Designing a minibinder for a charged sigma factor surface

A surface crowded with lysines posed a chemical problem: each offered both a positive tip and a hydrocarbon stem, while acidic residues lay nearby and water competed for every polar group. This surface belonged to an RNA polymerase sigma factor 70 region 4 type 2 domain-containing protein from Campylobacterales.

Target sequence: MNFTESLTKHIDKLVGTLKSEEDLKEVLKRKLTKKELKVFIAIEEGKSIQETMELIKDDEERVNELYKVACKKVNQEKIKKELVDL

Starting 91-residue minibinder: SKEELKKLKEEQLKEVKKNKKEYKKLLKKDPDEFVVFLNIKFNDVFLMIQAYSEDDEDDQYDVVKYVIKWIKDDDDEALKKADKILNKYLQ

In silico complex, binder last:
């Protein structure tokens, strides 16, 4: 998983530089729910919706919702500030 | 702490009640985006639950669905159910 590549794709108007891969993972673990993080990683790694449904044991509607929420959360100013070094 | 969780829960439910009419308009405009918006509004409550208790994201999902039912249908029992679920974590 390349958190830098994935977050660069989803974050609007990044100010500063993204933290190390290890720090990014730790911030996301604290700021996303467990299922939100699992779905985000799975989809960003290219897993199918079906594979992701099996991973979290939920239906497609829930998988899509969790992914959408995760992408929006990383764009919240409160969370975005923790992902970068200024 | 459970005291912080109680305060966060009460503040978030109070905010939702205060803004019910505006939220109903947002829900009608774009239901899928409103679900996302509401999850973000409850984020601090949900993260605190996960920090201090067993993780049960089914409860979080149900809270959002019940709050939406209350907003959409004026179903006061739905709001009581959402509150009851959150109160499980204050015991």
């Amino acid at each position: 998983m390349n958190f830098t590549e994935s977050l660069t794709k989803h974050i609007d108007k990044l100010v500063g530089t993204l933290k190390s891969e290890e720090d990014l993972k730790e911030v996301l673990k604290r700021k996303l729910t467990k299922k939100e993080l699992k779905v985000f990683i799975a989809i960003e790694e290219g897993k199918s919706i079906q594979e992701t449904m099996e991973l979290i044991k939920d239906d497609e509607e829930r998988v899509n919702e969790l992914y959408k929420v995760a992408c929006k959360k990383v764009n919240q100013e409160k969370i975005k500030k923790e992902l970068v070094d200024l | 702490s459970k005291e912080e969780l109680k305060k966060l829960k009460e503040e978030q439910l109070k905010e939702v009640k205060k803004n019910k009419k505006e939220y109903k308009k947002l829900l009608k405009k774009d239901p899928d985006e409103f679900v996302v918006f509401l999850n973000i509004k409850f984020n601090d409550v949900f993260l605190m639950i996960q920090a201090y208790s067993e993780d049960d994201e089914d409860d979080q999902y149900d809270v959002v669905k019940y709050v939406i039912k209350w907003i959409k249908d004026d179903d006061d029992e739905a709001l009581k159910k959402a509150d009851k679920i959150l109160n499980k974590y204050l015991q």

All structures and binding effects described here were predicted, and none was measured.

Initially, the binder's second helix laid Val35, Val36, Asn39 and Ile40 along the target stretch from Glu65 to Gln76, while its third helix met target Thr33 to Lys35 and Arg62. Each candidate introduced binder mutations into the current lead, the best design so far.

Under Val36Met, Glu57Asp and Asp58Asn, predicted binding was worse. Met36 kept target Lys68 and Val69 but lost Lys72, and the shorter Asp57 gave up hydrogen bonds to target Thr33 and the backbone of Lys34 and Lys35. New hydrogen bonds from binder Asn58 to target Lys35 and Asp58 apparently did not compensate.

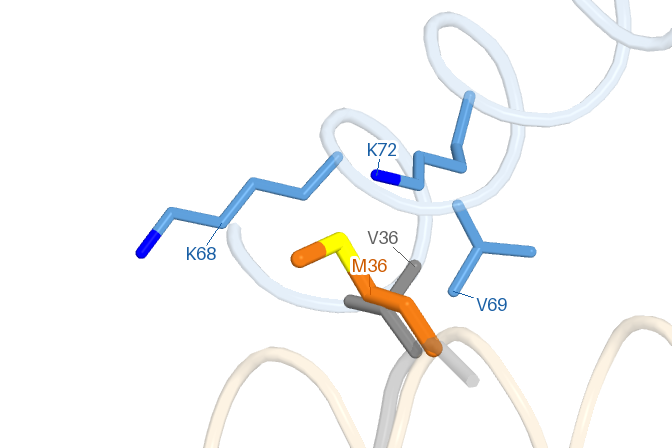
Val36Met beside target Lys68, Val69 and Lys72, with the old side chain gray, the new one orange and target residues blue. The close-ups each come from a single predicted structure, whose polar contacts are dashed; the text counts only contacts that most of the models share.

The Leu47Asp variant's predicted affinity decreased. Leucine in the second helix had rested against target Lys31 and Leu32, whereas aspartate only grazed Lys31. This lone mutation suggested that nonpolar packing mattered more here than a negative charge near lysine.

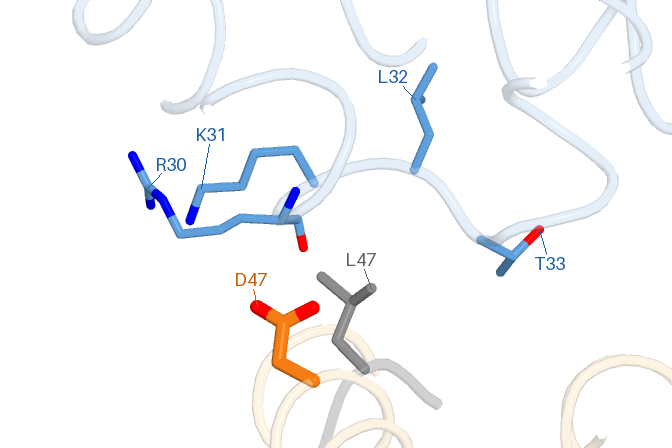
Leu47Asp beside target Lys31, Leu32 and Thr33.

Swapping in Ile40Asp, Asn43Gln and Leu47Gln was predicted to leave a far weaker binder. Ile40 had lain against target Lys72, Lys73 and Gln76, and Asn43 had hydrogen-bonded to Lys73. Losing hydrophobic side chains was a plausible cause, but the candidate could not be placed reliably on the target.

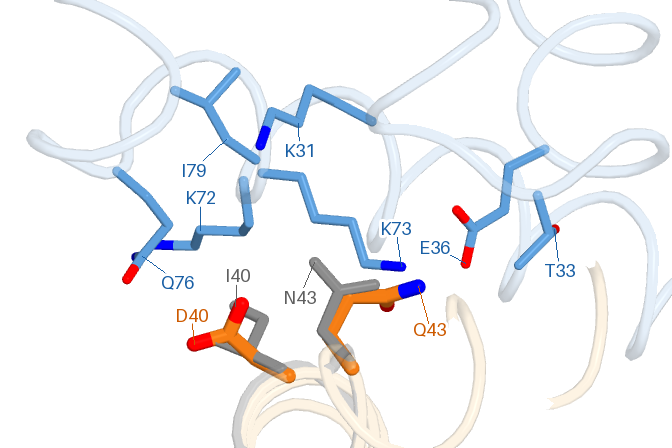
Ile40Asp and Asn43Gln laid onto the earlier pose, near target Lys72, Lys73 and Gln76.

With Glu33Trp, Glu57Asp and Asp58Glu, modelled engagement with the target faded. Neither Trp33 nor Glu58 found a lasting partner. Asp57 still reached target Thr33 and Lys35 but lacked the backbone hydrogen bonds, and binder Val36 slipped off target Lys68.

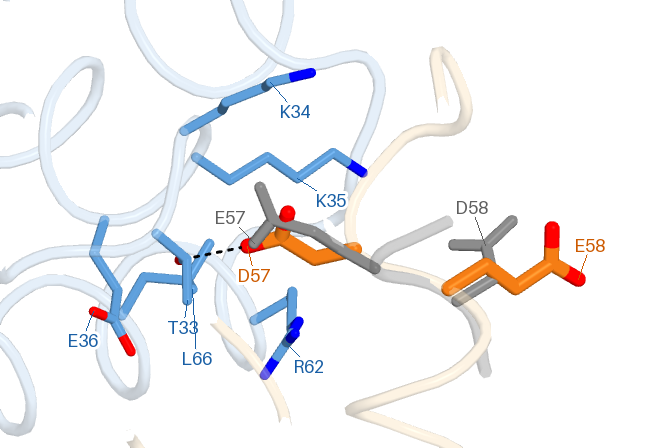
Glu57Asp and Asp58Glu near target Thr33, Lys35 and Arg62.

The model's output for Glu33Asn, Asp55Asn and Glu57Ile was impaired binding. Both asparagines stayed clear of the target. Ile57 touched target Thr33, but its hydrocarbon side chain could not replace glutamate's hydrogen bonds, a loss that may have outweighed a new salt bridge from binder Asp56 to target Lys34.

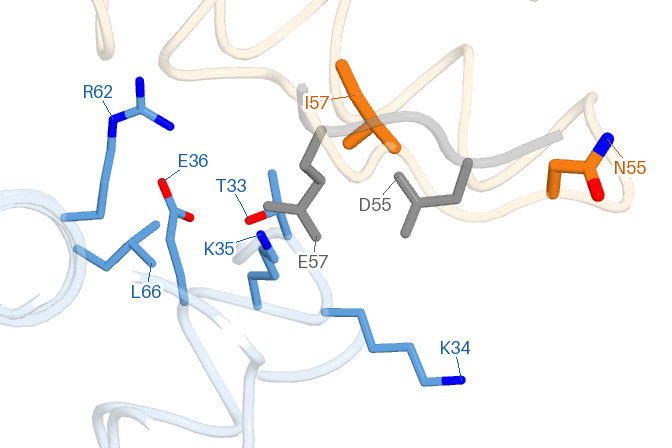
Glu57Ile and Asp55Asn near target Thr33, Lys34 and Lys35.

The modelled interface after Asn39Asp, Gln50Ile and Glu57Asp was plausibly far less stable. Asn39 had contacted target Val69, and Gln50 target Thr33. A charge beside valine might have been costly, but no trustworthy arrangement emerged to show this.

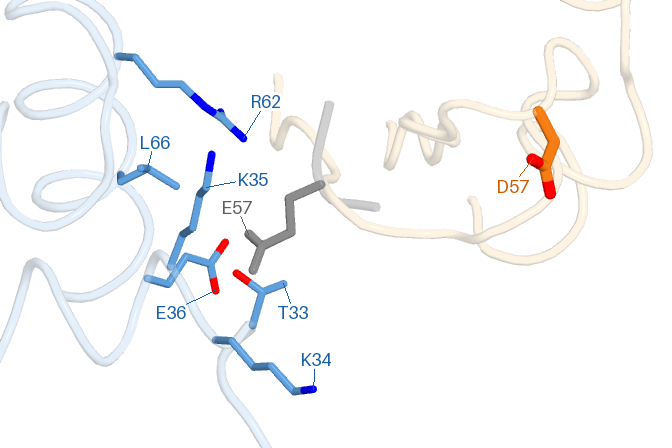
Glu57Asp laid onto the earlier pose, near target Thr33, Lys35 and Arg62.

Under Val35Ile, Glu57Tyr and Tyr61Asp, computed binding was worse. Ile35 and Asp61 preserved contact with target Glu65 and Arg62, respectively. Tyr57 merely brushed target Thr33 and Lys35, making the lost hydrogen bonds a possible cause.

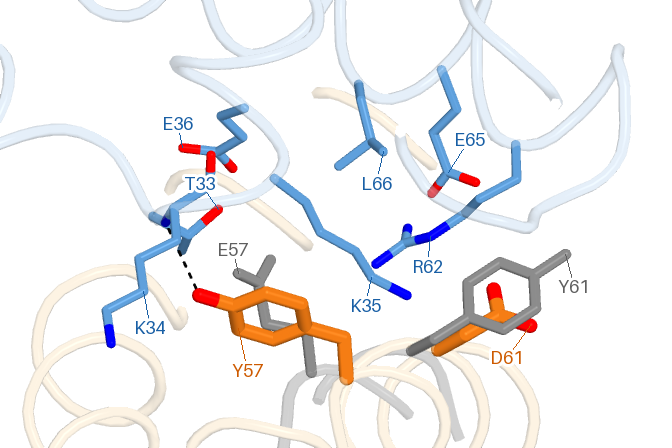
Glu57Tyr and Tyr61Asp near target Thr33, Lys35 and Arg62.

The Glu57Asp variant's predicted affinity was roughly maintained. This third-helix residue stayed against target Lys35 and traded its hydrogen bonds for a salt bridge with target Arg62. The apparently even exchange suggested that Glu57Asp alone had not caused the earlier setbacks.

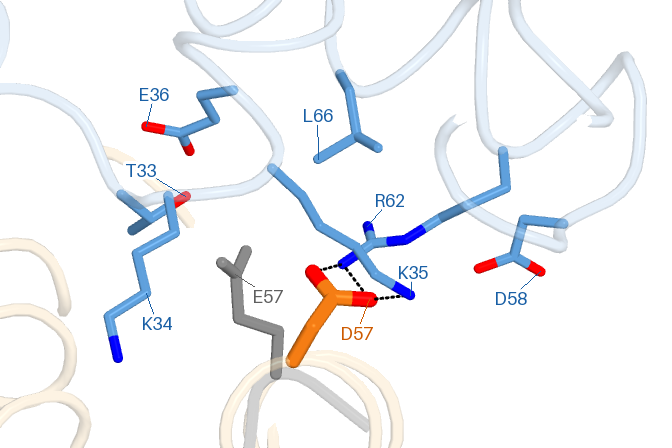
Glu57Asp among target Thr33, Lys35 and Arg62.

Swapping in Glu3Lys was expected to leave about as good a binder. Neither side chain at this first-helix position engaged the target, and a salt bridge appearing between binder Glu33 and target Lys72 brought no evident benefit. The starting design remained the current lead.

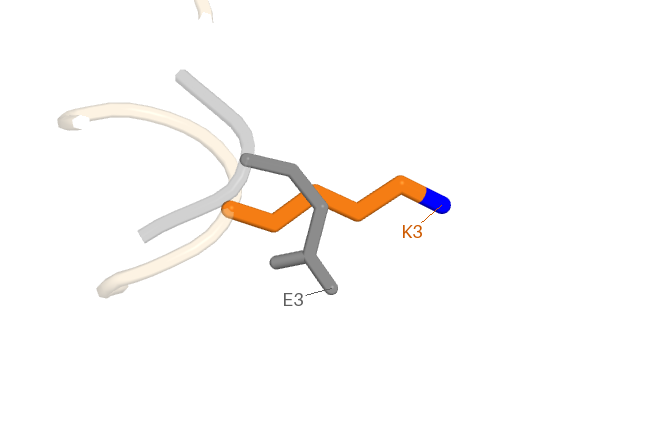
Glu3Lys, with no target residue close enough to draw.

With Asn43Tyr, Asp55Glu and Glu57Tyr, predicted engagement faded sharply. Bulky rings replaced side chains that had hydrogen-bonded to target Lys73 and the Thr33 region. They may have fitted poorly, although the complex was too uncertain to reveal their contacts.

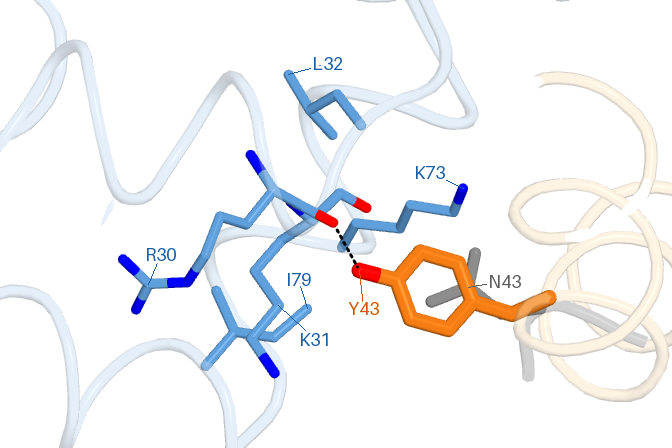
Asn43Tyr near target Lys31, Leu32 and Lys73.

For Gln50Glu, Asp56Ala and Glu57Asp, the model indicated improved binding. Glu50 retained contact with target Thr33, added packing against Lys34 and hydrogen-bonded to its backbone. Asp57 formed salt bridges with target Lys35 and Arg62 despite the nearby target Asp58, while position 56 stayed out of contact. The acids seemed to suit this basic patch, though no mutation could take sole credit. All three were carried into the current lead.

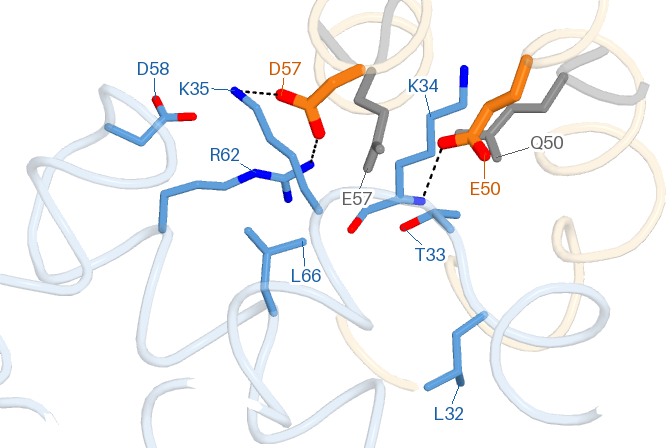
Glu57Asp and Gln50Glu near target Thr33, Lys34, Lys35 and Arg62.

After Glu50Leu, Asp57Glu and Gln60Ile, the computed interface was plausibly less stable. Leu50 kept target Thr33 but lost Lys34, and Ile60 found no partner. Glu57 recovered its original hydrogen bonds, and binder Asp58 took over the salt bridges. Thinner contacts at position 50, and at binder Asn43 and Leu47, perhaps explained the decline.

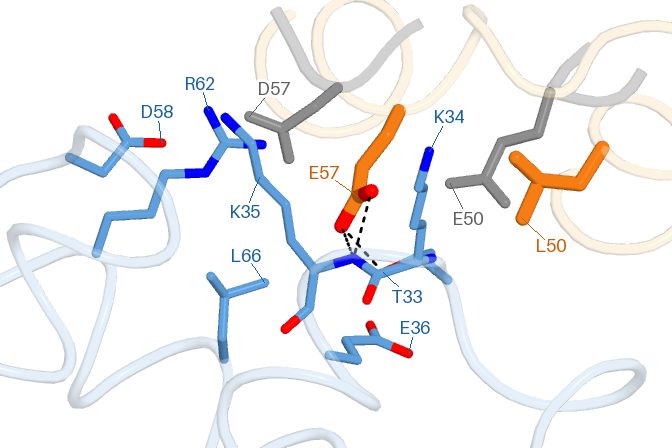
Asp57Glu and Glu50Leu near target Thr33, Lys34 and Lys35.

Under Ile49Leu, predicted binding was better, and the mutation joined the current lead. Neither isomer at this second-helix position held on to the target, so contacts did not explain the gain.

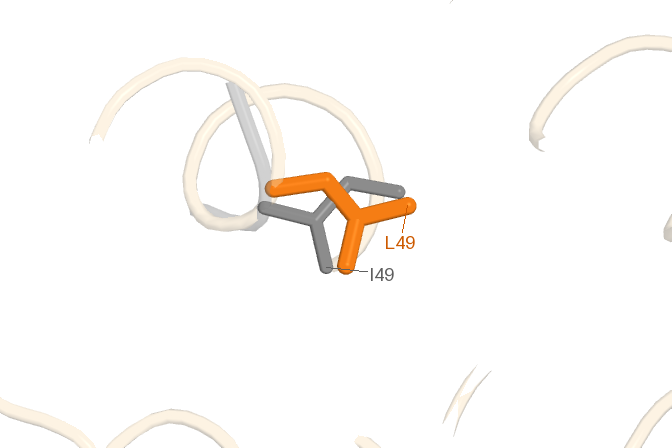
Ile49Leu, with no target residue near enough to show.

With Glu33Asp, Ile40Arg and Leu47Ser, predicted affinity decreased greatly, and no dependable pose was found. Arginine brought positive charge to a position facing target Lys72 and Lys73, while serine lacked the bulk that had covered target Lys31 to Thr33. Either could have contributed.

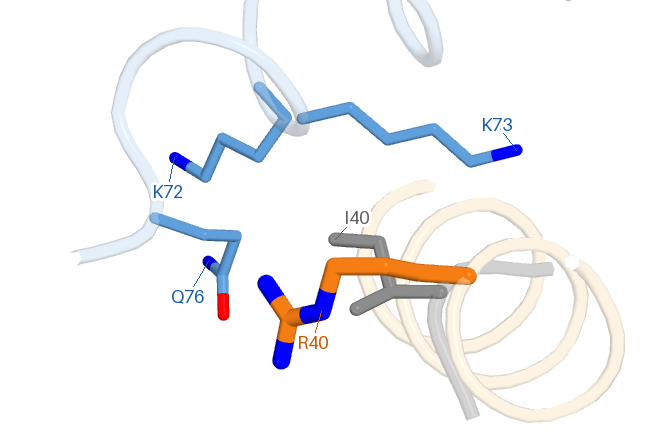
Ile40Arg laid onto the earlier pose, beside target Lys72, Lys73 and Gln76.

Swapping in Ala51Glu, Ile71Val and Ala78Ser was predicted to give a stronger binder, which became the current lead. These positions, in the second, third and fourth helices, made no persistent target contact before or after. Extra negative charge might have helped at a distance, but the contacts offered no explanation.

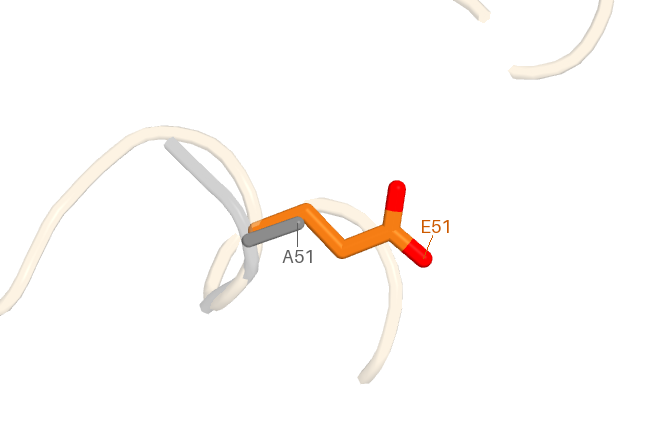
Ala51Glu, with no target residue within drawing range.

With Met48Pro, Glu50Asp and Asp57Glu, modelled engagement fell steeply and the binder shifted. Asp50 lost hold of target Thr33 and Lys34, while Glu57 exchanged salt bridges for hydrogen bonds and approached the like-charged target Glu36. Position 48 remained out of contact, but proline may have distorted the second helix, where Asn43 lost its bond to the backbone of target Lys31.

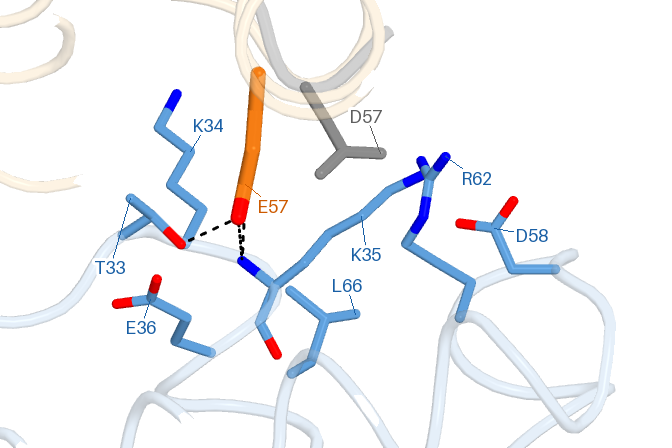
Asp57Glu near target Thr33, Lys35, Glu36 and Arg62.

The best design overall carried Ile49Leu, Gln50Glu, Ala51Glu, Asp56Ala, Glu57Asp, Ile71Val and Ala78Ser. Its predicted binding was far better than the starting design's, and its interface was modelled with confidence.

Final sequence: SKEELKKLKEEQLKEVKKNKKEYKKLLKKDPDEFVVFLNIKFNDVFLMLEEYSEDADDDQYDVVKYVIKWVKDDDDESLKKADKILNKYLQ

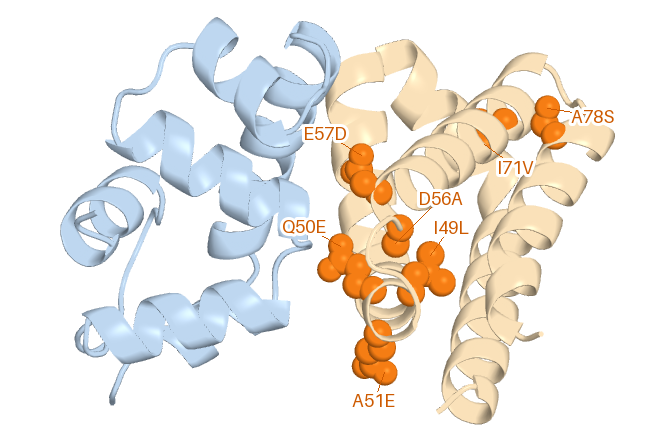
The final complex, with the target pale blue, the binder pale orange and side chains that differ from the start as orange spheres.

The predictions favored a nonpolar helical face bordered by acids. Binder Val36 and Ile40 lay along target Val69 and neighboring lysines, and Leu47, the best-supported hydrophobic requirement, covered target Lys31 to Thr33. Between them, the small amide of binder Asn43 hydrogen-bonded to target Lys73 and the Lys31 backbone. Binder Glu33 paired with target Lys68 and Lys72, binder Asp44 with target Lys78, and binder Glu54 with target Lys34.

They also favored glutamate at binder position 50, long enough to reach the target's Lys34 backbone, together with aspartate at 57 for target Lys35 and Arg62. They disfavored polar or charged replacements at binder positions 40 and 47, larger residues at 43, nonacidic residues at 57 and proline within the binding helix, although, apart from Leu47Asp, these warnings rested on combined mutations.